The target is a MaoC-like domain-containing protein from Phaeodactylibacter.

Target sequence: MPKVTLNSTHEFTKTFHAEDVALFAGLSQDDNPIHLDEAYAKDTVFKARVVHGVLLLSMFSKIFGTIYPGQGGIYMSQSAEFLRPAYIGDELTAKATLTSFEDKKKQGVFSCQAFNSRGKLLLNGEAKILFPKAFEV

Starting minibinder sequence: DDDLDDASFEEKLEIIKEILDLALEAVDEVDEDGEDFLEIAFKFQEALEEFKKGNFNLDEAIDAILKILKDFGFDDVAEEVKKHYQ

Structure prediction before any mutation:
Amino acid sequence: MPKVTLNSTHEFTKTFHAEDVALFAGLSQDDNPIHLDEAYAKDTVFKARVVHGVLLLSMFSKIFGTIYPGQGGIYMSQSAEFLRPAYIGDELTAKATLTSFEDKKKQGVFSCQAFNSRGKLLLNGEAKILFPKAFEV
Amino acid sequence: DDDLDDASFEEKLEIIKEILDLALEAVDEVDEDGEDFLEIAFKFQEALEEFKKGNFNLDEAIDAILKILKDFGFDDVAEEVKKHYQ
Repeated sequence: MPKVTLNSTHEFTKTFHAEDVALFAGLSQDDNPIHLDEAYAKDTVFKARVVHGVLLLSMFSKIFGTIYPGQGGIYMSQSAEFLRPAYIGDELTAKATLTSFEDKKKQGVFSCQAFNSRGKLLLNGEAKILFPKAFEV
Repeated sequence: DDDLDDASFEEKLEIIKEILDLALEAVDEVDEDGEDFLEIAFKFQEALEEFKKGNFNLDEAIDAILKILKDFGFDDVAEEVKKHYQ
């Protein structure tokens, strides 16, 4: 039987490449030049193209949908504060920590953080996930 | 001082960009939780755009950058920047 493990941390590490960002811009229709135009981005204080904040958030969808709780879990809510830019080509790590669980409703609350390769915090937030009924406290 | 008065627009722009780069790197190092980084970055970008539009001269752009740093409590960073370019 799968187990509810309070304070467990689940991680996913990924590098977004320019083609990933272009694909997301096409899908989302967020084609802001800060994400796509290297010359434009180089002329800003950011100095390079940045990954969409919402695309960075998608790393938690991987964690919840495929890692923990995985298949059958339902993504109910997400909050996020974007603290630093995420750059194309940089290795990024998402960490989701189960901070509380309500067994009657099968709802878990996760602390969500993302980091760049230098260990700097990029995102801080919270997610509520409906767990499959098979999970036991 | 006289060299800065003779500087082209492009040379002044590079000075401002160098100052902004130095300042943001220093803020990134001391602002461990990142609470202020993006807000400072946006205000820095705003100052850069005012210079590009001709609304700020070089000294006004530098003064704006220093004021932003001090307003967020990064006085030590502001002094570091000031020493570099005065």

All structures and changes in binding described here are computed by a model that assesses predicted interfaces, and none is measured.

## Trial 1: E32R+L38K

The starting design is the first running best. Its loop residue E32 grazes target R84, while L38, in helix 2, packs against target F46, F82, L83 and R84. With E32R+L38K, the binder is less likely to bind, by the model, and the pair is dropped. R32 still only grazes R84, and K38 keeps just the packing against L83. A charged side chain probably suits this largely hydrophobic patch poorly, although either replacement could contribute.

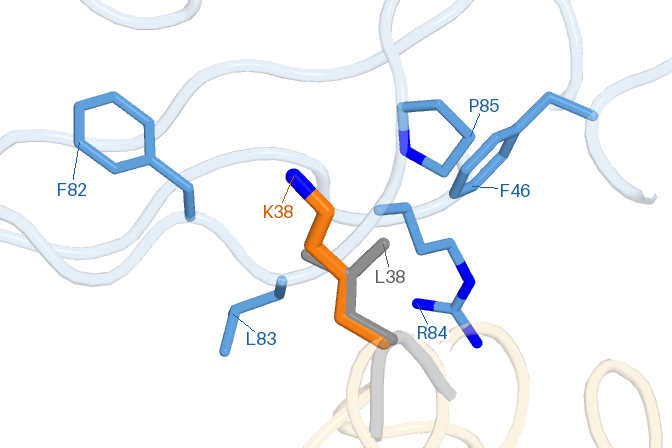
L38K beside target F46, F82, L83, R84 and P85, with the old side chain gray, the new one orange and target residues blue. These views use one predicted model apiece and draw its polar contacts as dashes; the text follows the consensus of the predictions, so the two can differ.

## Trial 2: D28F+L38V

Binder D28, in helix 1, forms salt bridges with target R84 and R118 and a backbone hydrogen bond to K120. Here it becomes phenylalanine, while L38 on the hydrophobic patch becomes valine. The pair is predicted to destabilize the complex greatly and is discarded. The model cannot place the binder reliably, so the new contacts are unknown. A bulky ring may fit badly among the basic residues, and valine may be too short to cover the patch.

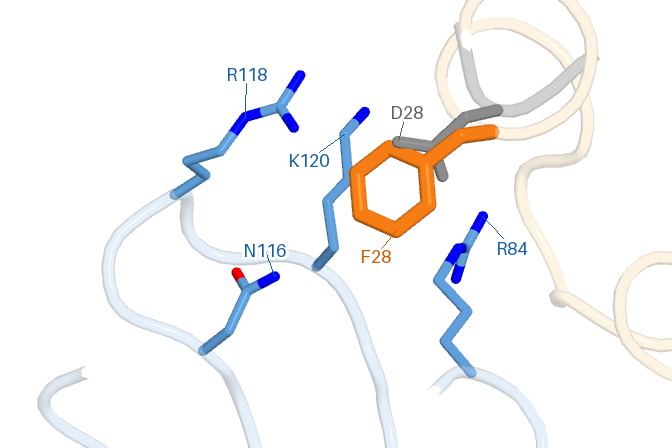
D28F with target R84, N116, R118 and K120.

## Trial 3: D28Q+Q45Y

This trial removes the charge that binder D28 offers to the target arginines. It also replaces Q45, in helix 2, which packs against target T44 and V45 and hydrogen bonds to the V45 backbone. The change is expected to hurt badly, and the starting design stays. No dependable bound structure emerges. Glutamine may be too long at position 28, or tyrosine may be unable to reproduce the backbone contact of Q45.

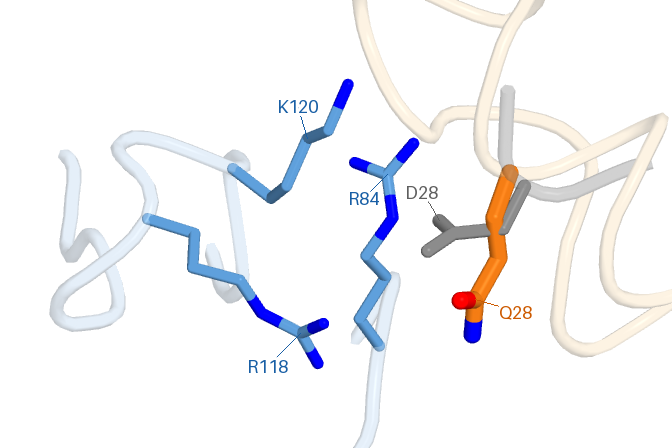
D28Q with target R84, R118 and K120.

## Trial 4: D28S+E29D

Binder D28 now trades its salt-bridging carboxylate for a hydroxyl, and its neighbor E29, which brushes target R118 and K120, is shortened. Predicted binding is essentially unchanged, so the pair is not adopted. S28 hydrogen bonds to target R84, including through the backbone, and D29 brushes only K120. The salt bridges at position 28 thus appear dispensable when a small polar residue maintains a link to R84.

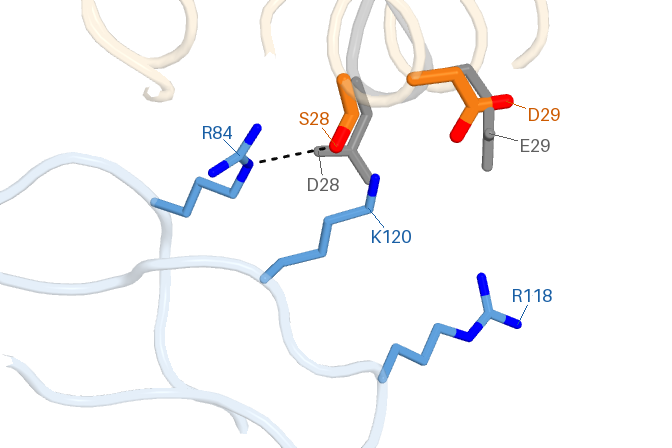
D28S+E29D with target R84, R118 and K120.

## Trial 5: L38P+Q45M

Both replacements fall in binder helix 2, where L38 covers the patch around target F46 and Q45 bonds to the backbone of target V45. By the model, this variant is far less likely to bind, and it is set aside. Its position on the target is uncertain. Proline may distort the helix and cover less surface, while methionine lacks the amide that glutamine uses for hydrogen bonding.

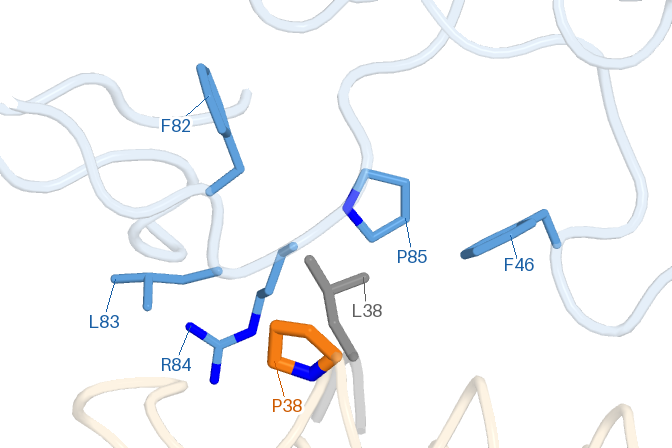
L38P with target F46, F82, L83, R84 and P85.

## Trial 6: F42W+Q45R

Binder F42, in helix 2, has no persistent target contact, whereas Q45 lies against target T44 and V45. Enlarging both is predicted to destabilize the complex severely, leaving the running best in place. Again there is no trustworthy arrangement to inspect. Tyrosine, methionine and arginine at position 45 have each accompanied a large loss, which suggests that glutamine fits particularly well, though each came with a second replacement.

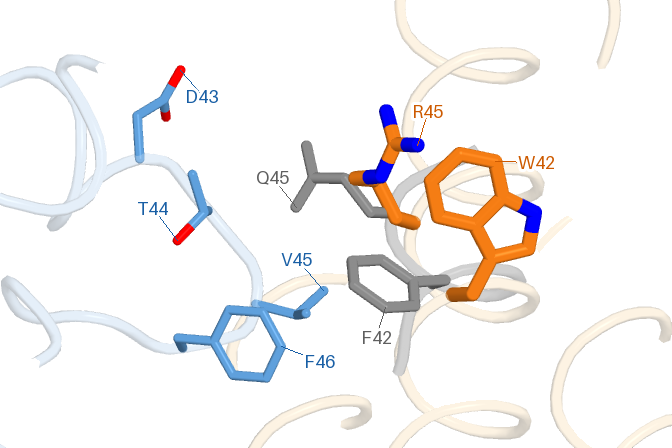
F42W+Q45R with target D43, T44, V45 and F46.

## Trial 7: F37Y+F44L

In binder helix 2, F37 packs against target R84 and P85, and F44 lightly touches target V45. F37Y+F44L is expected neither to help nor to hurt, and is not kept. Y37 and L44 make the same contacts as the residues they replace. Tyrosine presumably works because it preserves the flat aromatic face that rests on the proline and arginine.

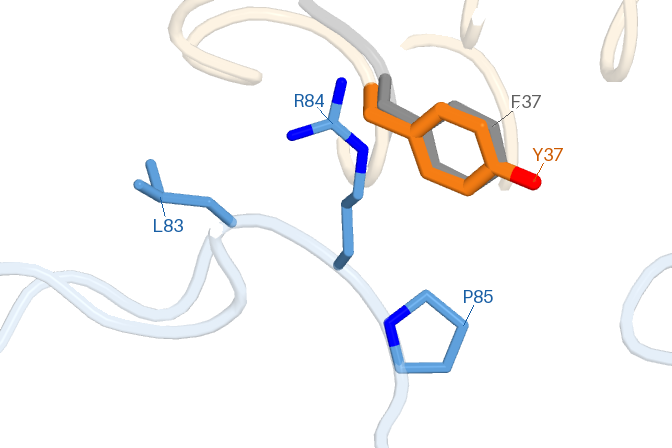
F37Y with target L83, R84 and P85.

## Trial 8: G34S+F37R

G34, in the binder loop before helix 2, skims target L83 and R84. It gains a side chain, while the F37 ring against target R84 and P85 gives way to arginine. The model finds binding much less likely, and the pair is rejected. With no reliable complex, the cause can only be inferred. R37 could repel target R84, and serine could disfavor a loop shape that glycine allows.

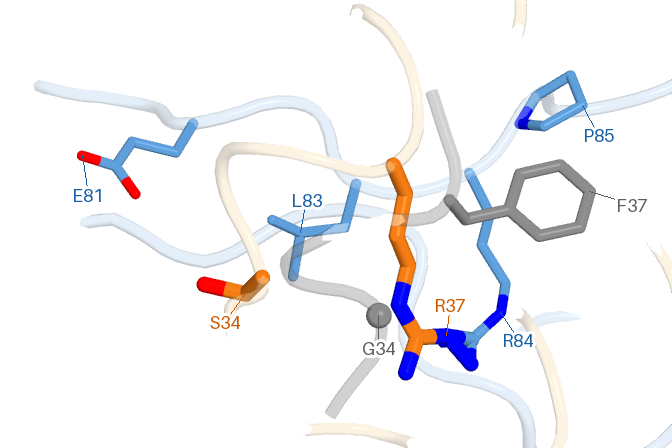
G34S+F37R with target E81, L83, R84 and P85.

## Trial 9: K17F+L38F

Binder K17, in helix 1, forms a salt bridge with target D43, and L38 packs against target F46, F82, L83 and R84. Making both phenylalanine is predicted to stabilize the complex, and this design becomes the running best. F17 gives up the salt bridge but packs against target D43 and K47. F38 retains the leucine's contacts and also reaches P85. Broader packing is the likely explanation, although the gain cannot be divided between the two rings.

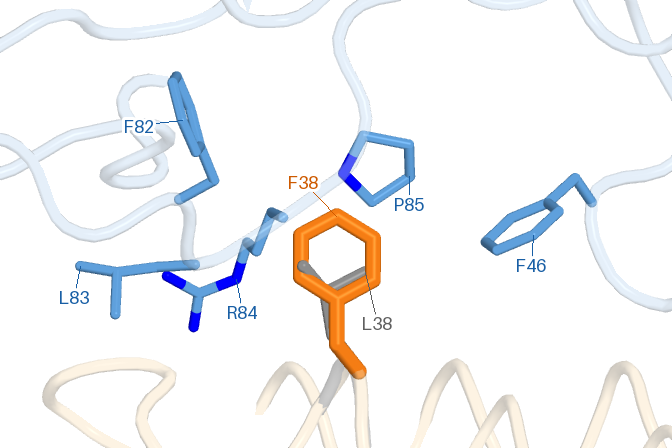
L38F with target F46, F82, L83, R84 and P85.

## Trial 10: E32S+G34L

Both replacements lie in the binder loop, where E32 grazes target R84 and G34 skims L83 and R84. They are expected to hurt considerably and are not carried forward. S32 lightly touches target R84, K120 and L121, and L34 only R84. Binder E35 and F42 gain packing against target L83 and F46, respectively, but binder D28 loses the backbone hydrogen bond it makes to R84 in the running best. These shifts do not clearly explain so large a loss. As in trial 8, removing glycine may strain the loop.

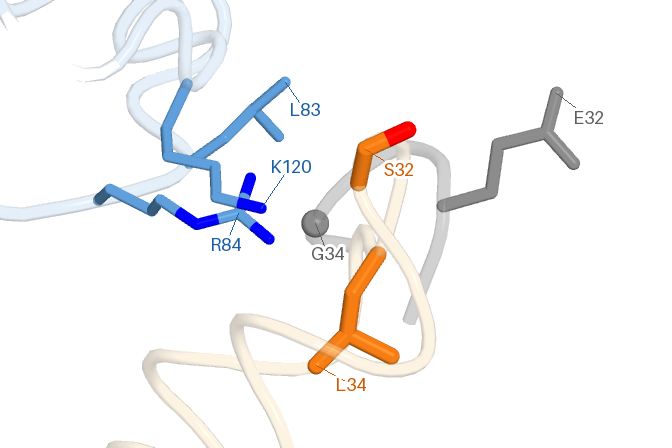
E32S+G34L with target L83, R84 and K120.

## Trial 11: L13K+L66I

Binder L13, in helix 1, makes only glancing contact with target D43, and L66, in helix 3, has no lasting target contact. With L13K+L66I the binder is more likely to bind, by the model, and both replacements join the running best. K13 forms a salt bridge with D43, while I66 remains off the interface. Binder D21 also gains a salt bridge with target K47, and binder L48 packs against target T44. K13 plausibly supplies the charge pairing given up with K17F, though an indirect effect of I66 cannot be excluded.

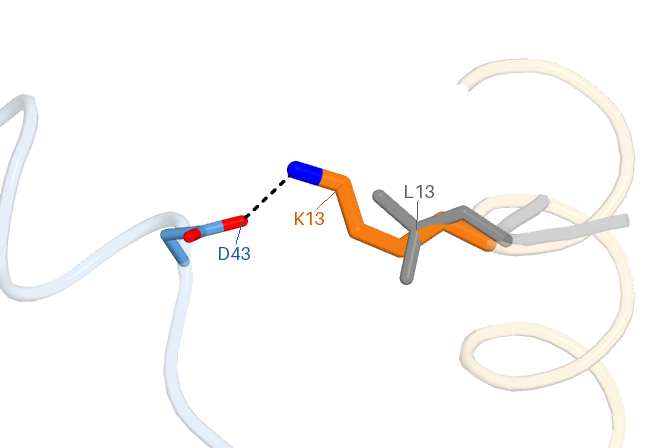
L13K with target D43.

## Trial 12: L20Y+D31A

Binder L20, in helix 1, just reaches target V45, and loop residue D31 makes a backbone hydrogen bond to target R84. Replacing them is predicted to destabilize the complex markedly, so both are retained as they were. Y20 packs against V45, but A31 merely brushes R84. Binder D28 loses its backbone bond to R84, and binder E25 its salt bridge with target R118. Aspartate may hold the loop in a useful shape, or the larger tyrosine may displace helix 1.

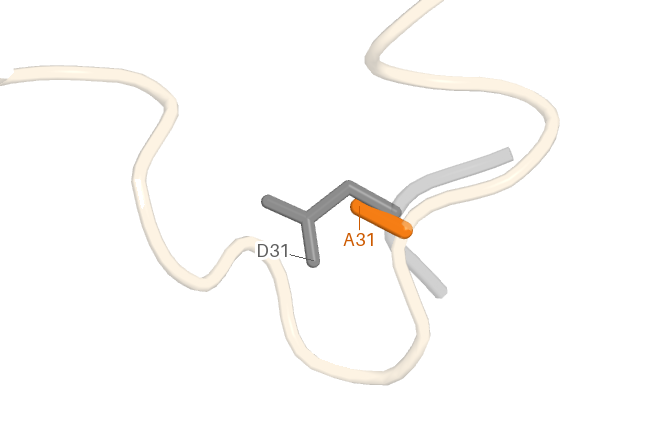
D31A, with no target residue close enough to be drawn.

## Trial 13: E25Q+F37H

Binder E25, in helix 1, pairs with target R118, while F37 rests on target R84 and P85. E25Q+F37H is expected to hurt and is dropped. Q25 makes no stable contact, and H37 still packs against R84 and P85. Binder D21 loses its salt bridge with target K47, and binder D28 loses its backbone bond to R84 and its salt bridge with R118. The smaller, more polar histidine may seat the binder less well, though the lost charge could also contribute.

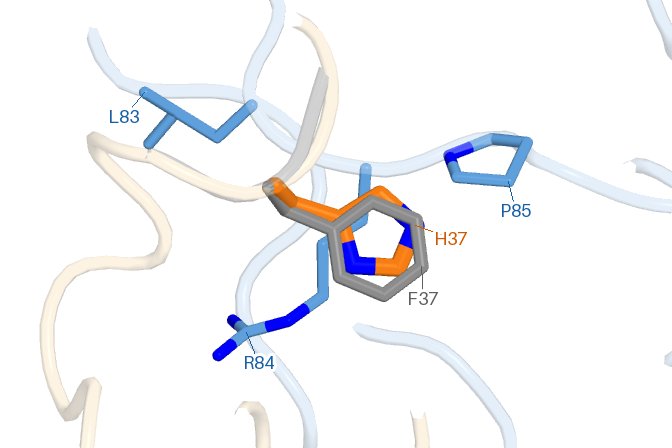
F37H with target L83, R84 and P85.

## Trial 14: E29D+Y85F

Binder E29 sits at the edge of the interface, brushing target K120, and binder Y85, in helix 4, has no consistent target contact. The pair leaves the predicted stability of the complex about the same and is not adopted. D29 brushes target R118 and K120, and F85 stays off the interface. The salt bridge between binder D21 and target K47 disappears, apparently at little cost.

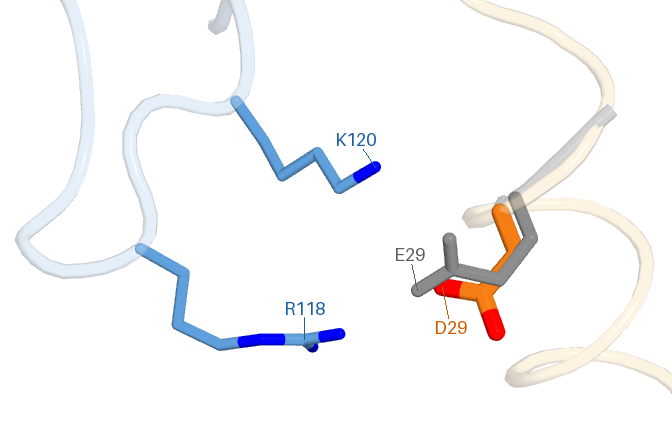
E29D with target R118 and K120.

## Trial 15: A7L+Y85F

Neither binder A7, in helix 1, nor binder Y85 touches the target steadily. With both replaced, the design is about as likely to bind, by the model, and the running best stands. L7 and F85 gain no lasting contacts, and binder D21 again loses its salt bridge with target K47. Extra hydrophobic character probably offers little where it does not meet the target.

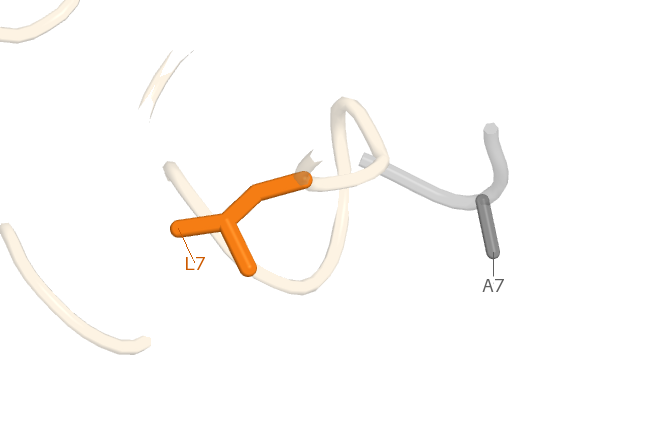
A7L, with the old binder laid onto the new pose and no target residue near enough to be drawn.

## Trial 16: E25W+E32I

Two binder glutamates become hydrophobic: E25, which forms a salt bridge with target R118, and E32, which grazes target R84. The change is expected to make little difference and is not kept. W25 only brushes R118, and I32 still grazes R84. Neither charge seems essential, which points toward F37H in trial 13 and G34L in trial 10 as the likelier sources of those losses.

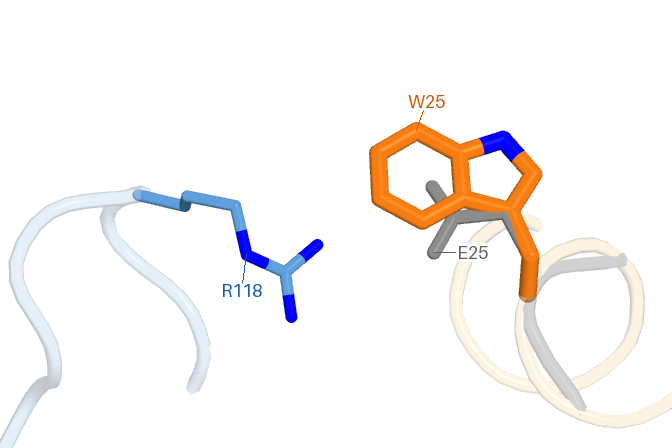
E25W with target R118.

## Trial 17: D33A+K52Y

Binder loop residue D33 lightly touches target L83, R84 and L121. K52, in binder helix 2, forms a salt bridge with target D43 and a hydrogen bond to its backbone. The pair is predicted to be roughly neutral, so the running best remains. A33 keeps the light contacts, and Y52 keeps the hydrogen bond without the salt bridge. Binder D21 gains packing against target K47, and binder E32 gains a backbone bond to R84 as D28 loses its own. With binder K13 available to pair with D43, the charge at position 52 may be expendable.

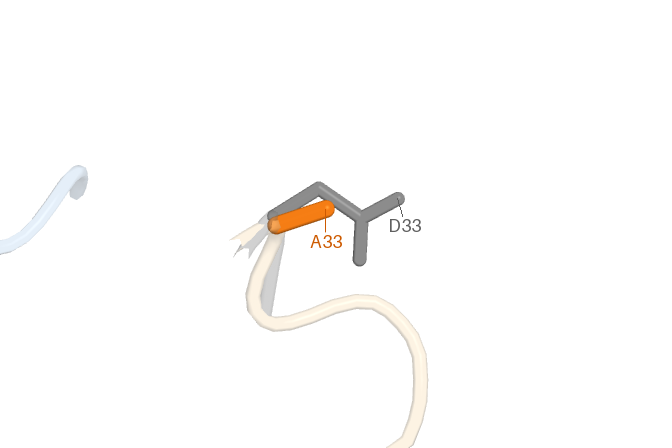
D33A, with no target residue within drawing distance.

## Trial 18: E29D+L48K

Binder E29, which brushes target K120, is shortened again, and L48, which packs against target T44 from helix 2, becomes lysine. The model rates this variant less likely to bind, and it is discarded. D29 still brushes K120, while K48 hydrogen bonds to the backbone of target D43. Binder D21 and L24 gain packing against target K47 and V45, respectively, but binder K13 loses its salt bridge with D43 and F17 its packing against D43 and K47. Since E29D appears in two neutral trials, L48K is the likelier cause, perhaps because it crowds K13 and F17 away from D43.

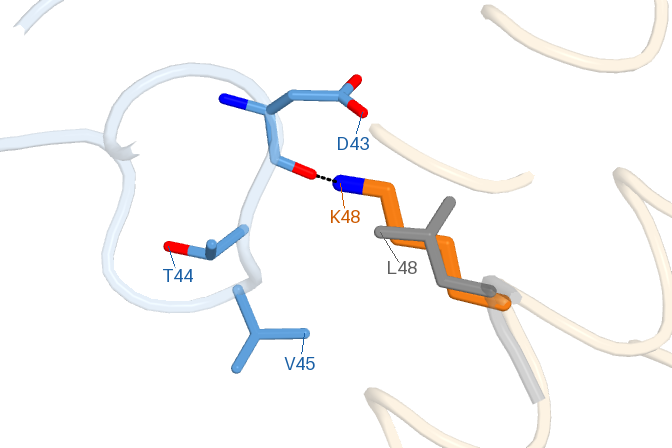
L48K with target D43, T44 and V45.

## The final design and the target's preferences

The best design overall comes from trial 11 and carries L13K+K17F+L38F+L66I. By the model, it is far more likely to bind than the starting design, and its interface is predicted with confidence.

Final sequence: DDDLDDASFEEKKEIIFEILDLALEAVDEVDEDGEDFFEIAFKFQEALEEFKKGNFNLDEAIDAIIKILKDFGFDDVAEEVKKHYQ

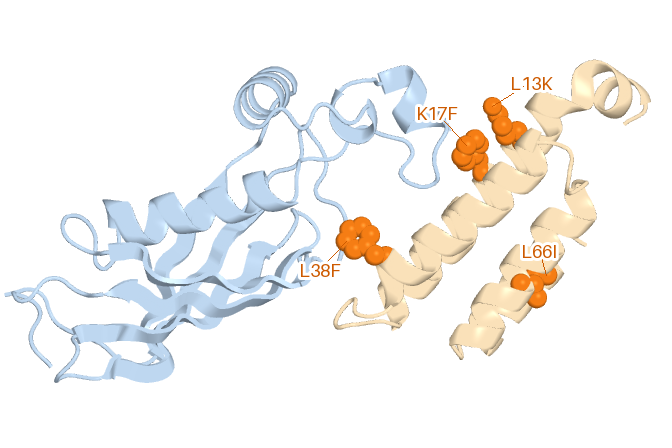
The whole final complex, with the target pale blue, the binder pale orange and the side chains that differ from the start as orange spheres.

The predictions favor hydrophobic coverage of the target patch formed by F46, F82, L83, R84 and P85. Binder F38 spans it, A41 packs against F46, and phenylalanine or tyrosine at position 37 lies on R84 and P85.

Along the target stretch from D43 to K47, they favor a mixture of packing and polar contacts. The binder offers lysine at position 13 for D43, an aromatic ring at 17 against D43, T44 and K47, glutamine at 45 for the V45 backbone, and leucine at 48 against T44. Near target R84 and R118, they favor a small polar residue at binder position 28 and a loop that keeps D31 and G34. The salt bridges from binder D21, E25, D28 and K52 can each be lost with little predicted cost.

Designs fare worse in the model with lysine, valine or proline at binder position 38, arginine or histidine at 37, phenylalanine or glutamine at 28, tyrosine at 20, lysine at 48, or any tested replacement of D31, G34 or Q45. These are the choices to avoid, with the caution that each was tried only alongside another replacement.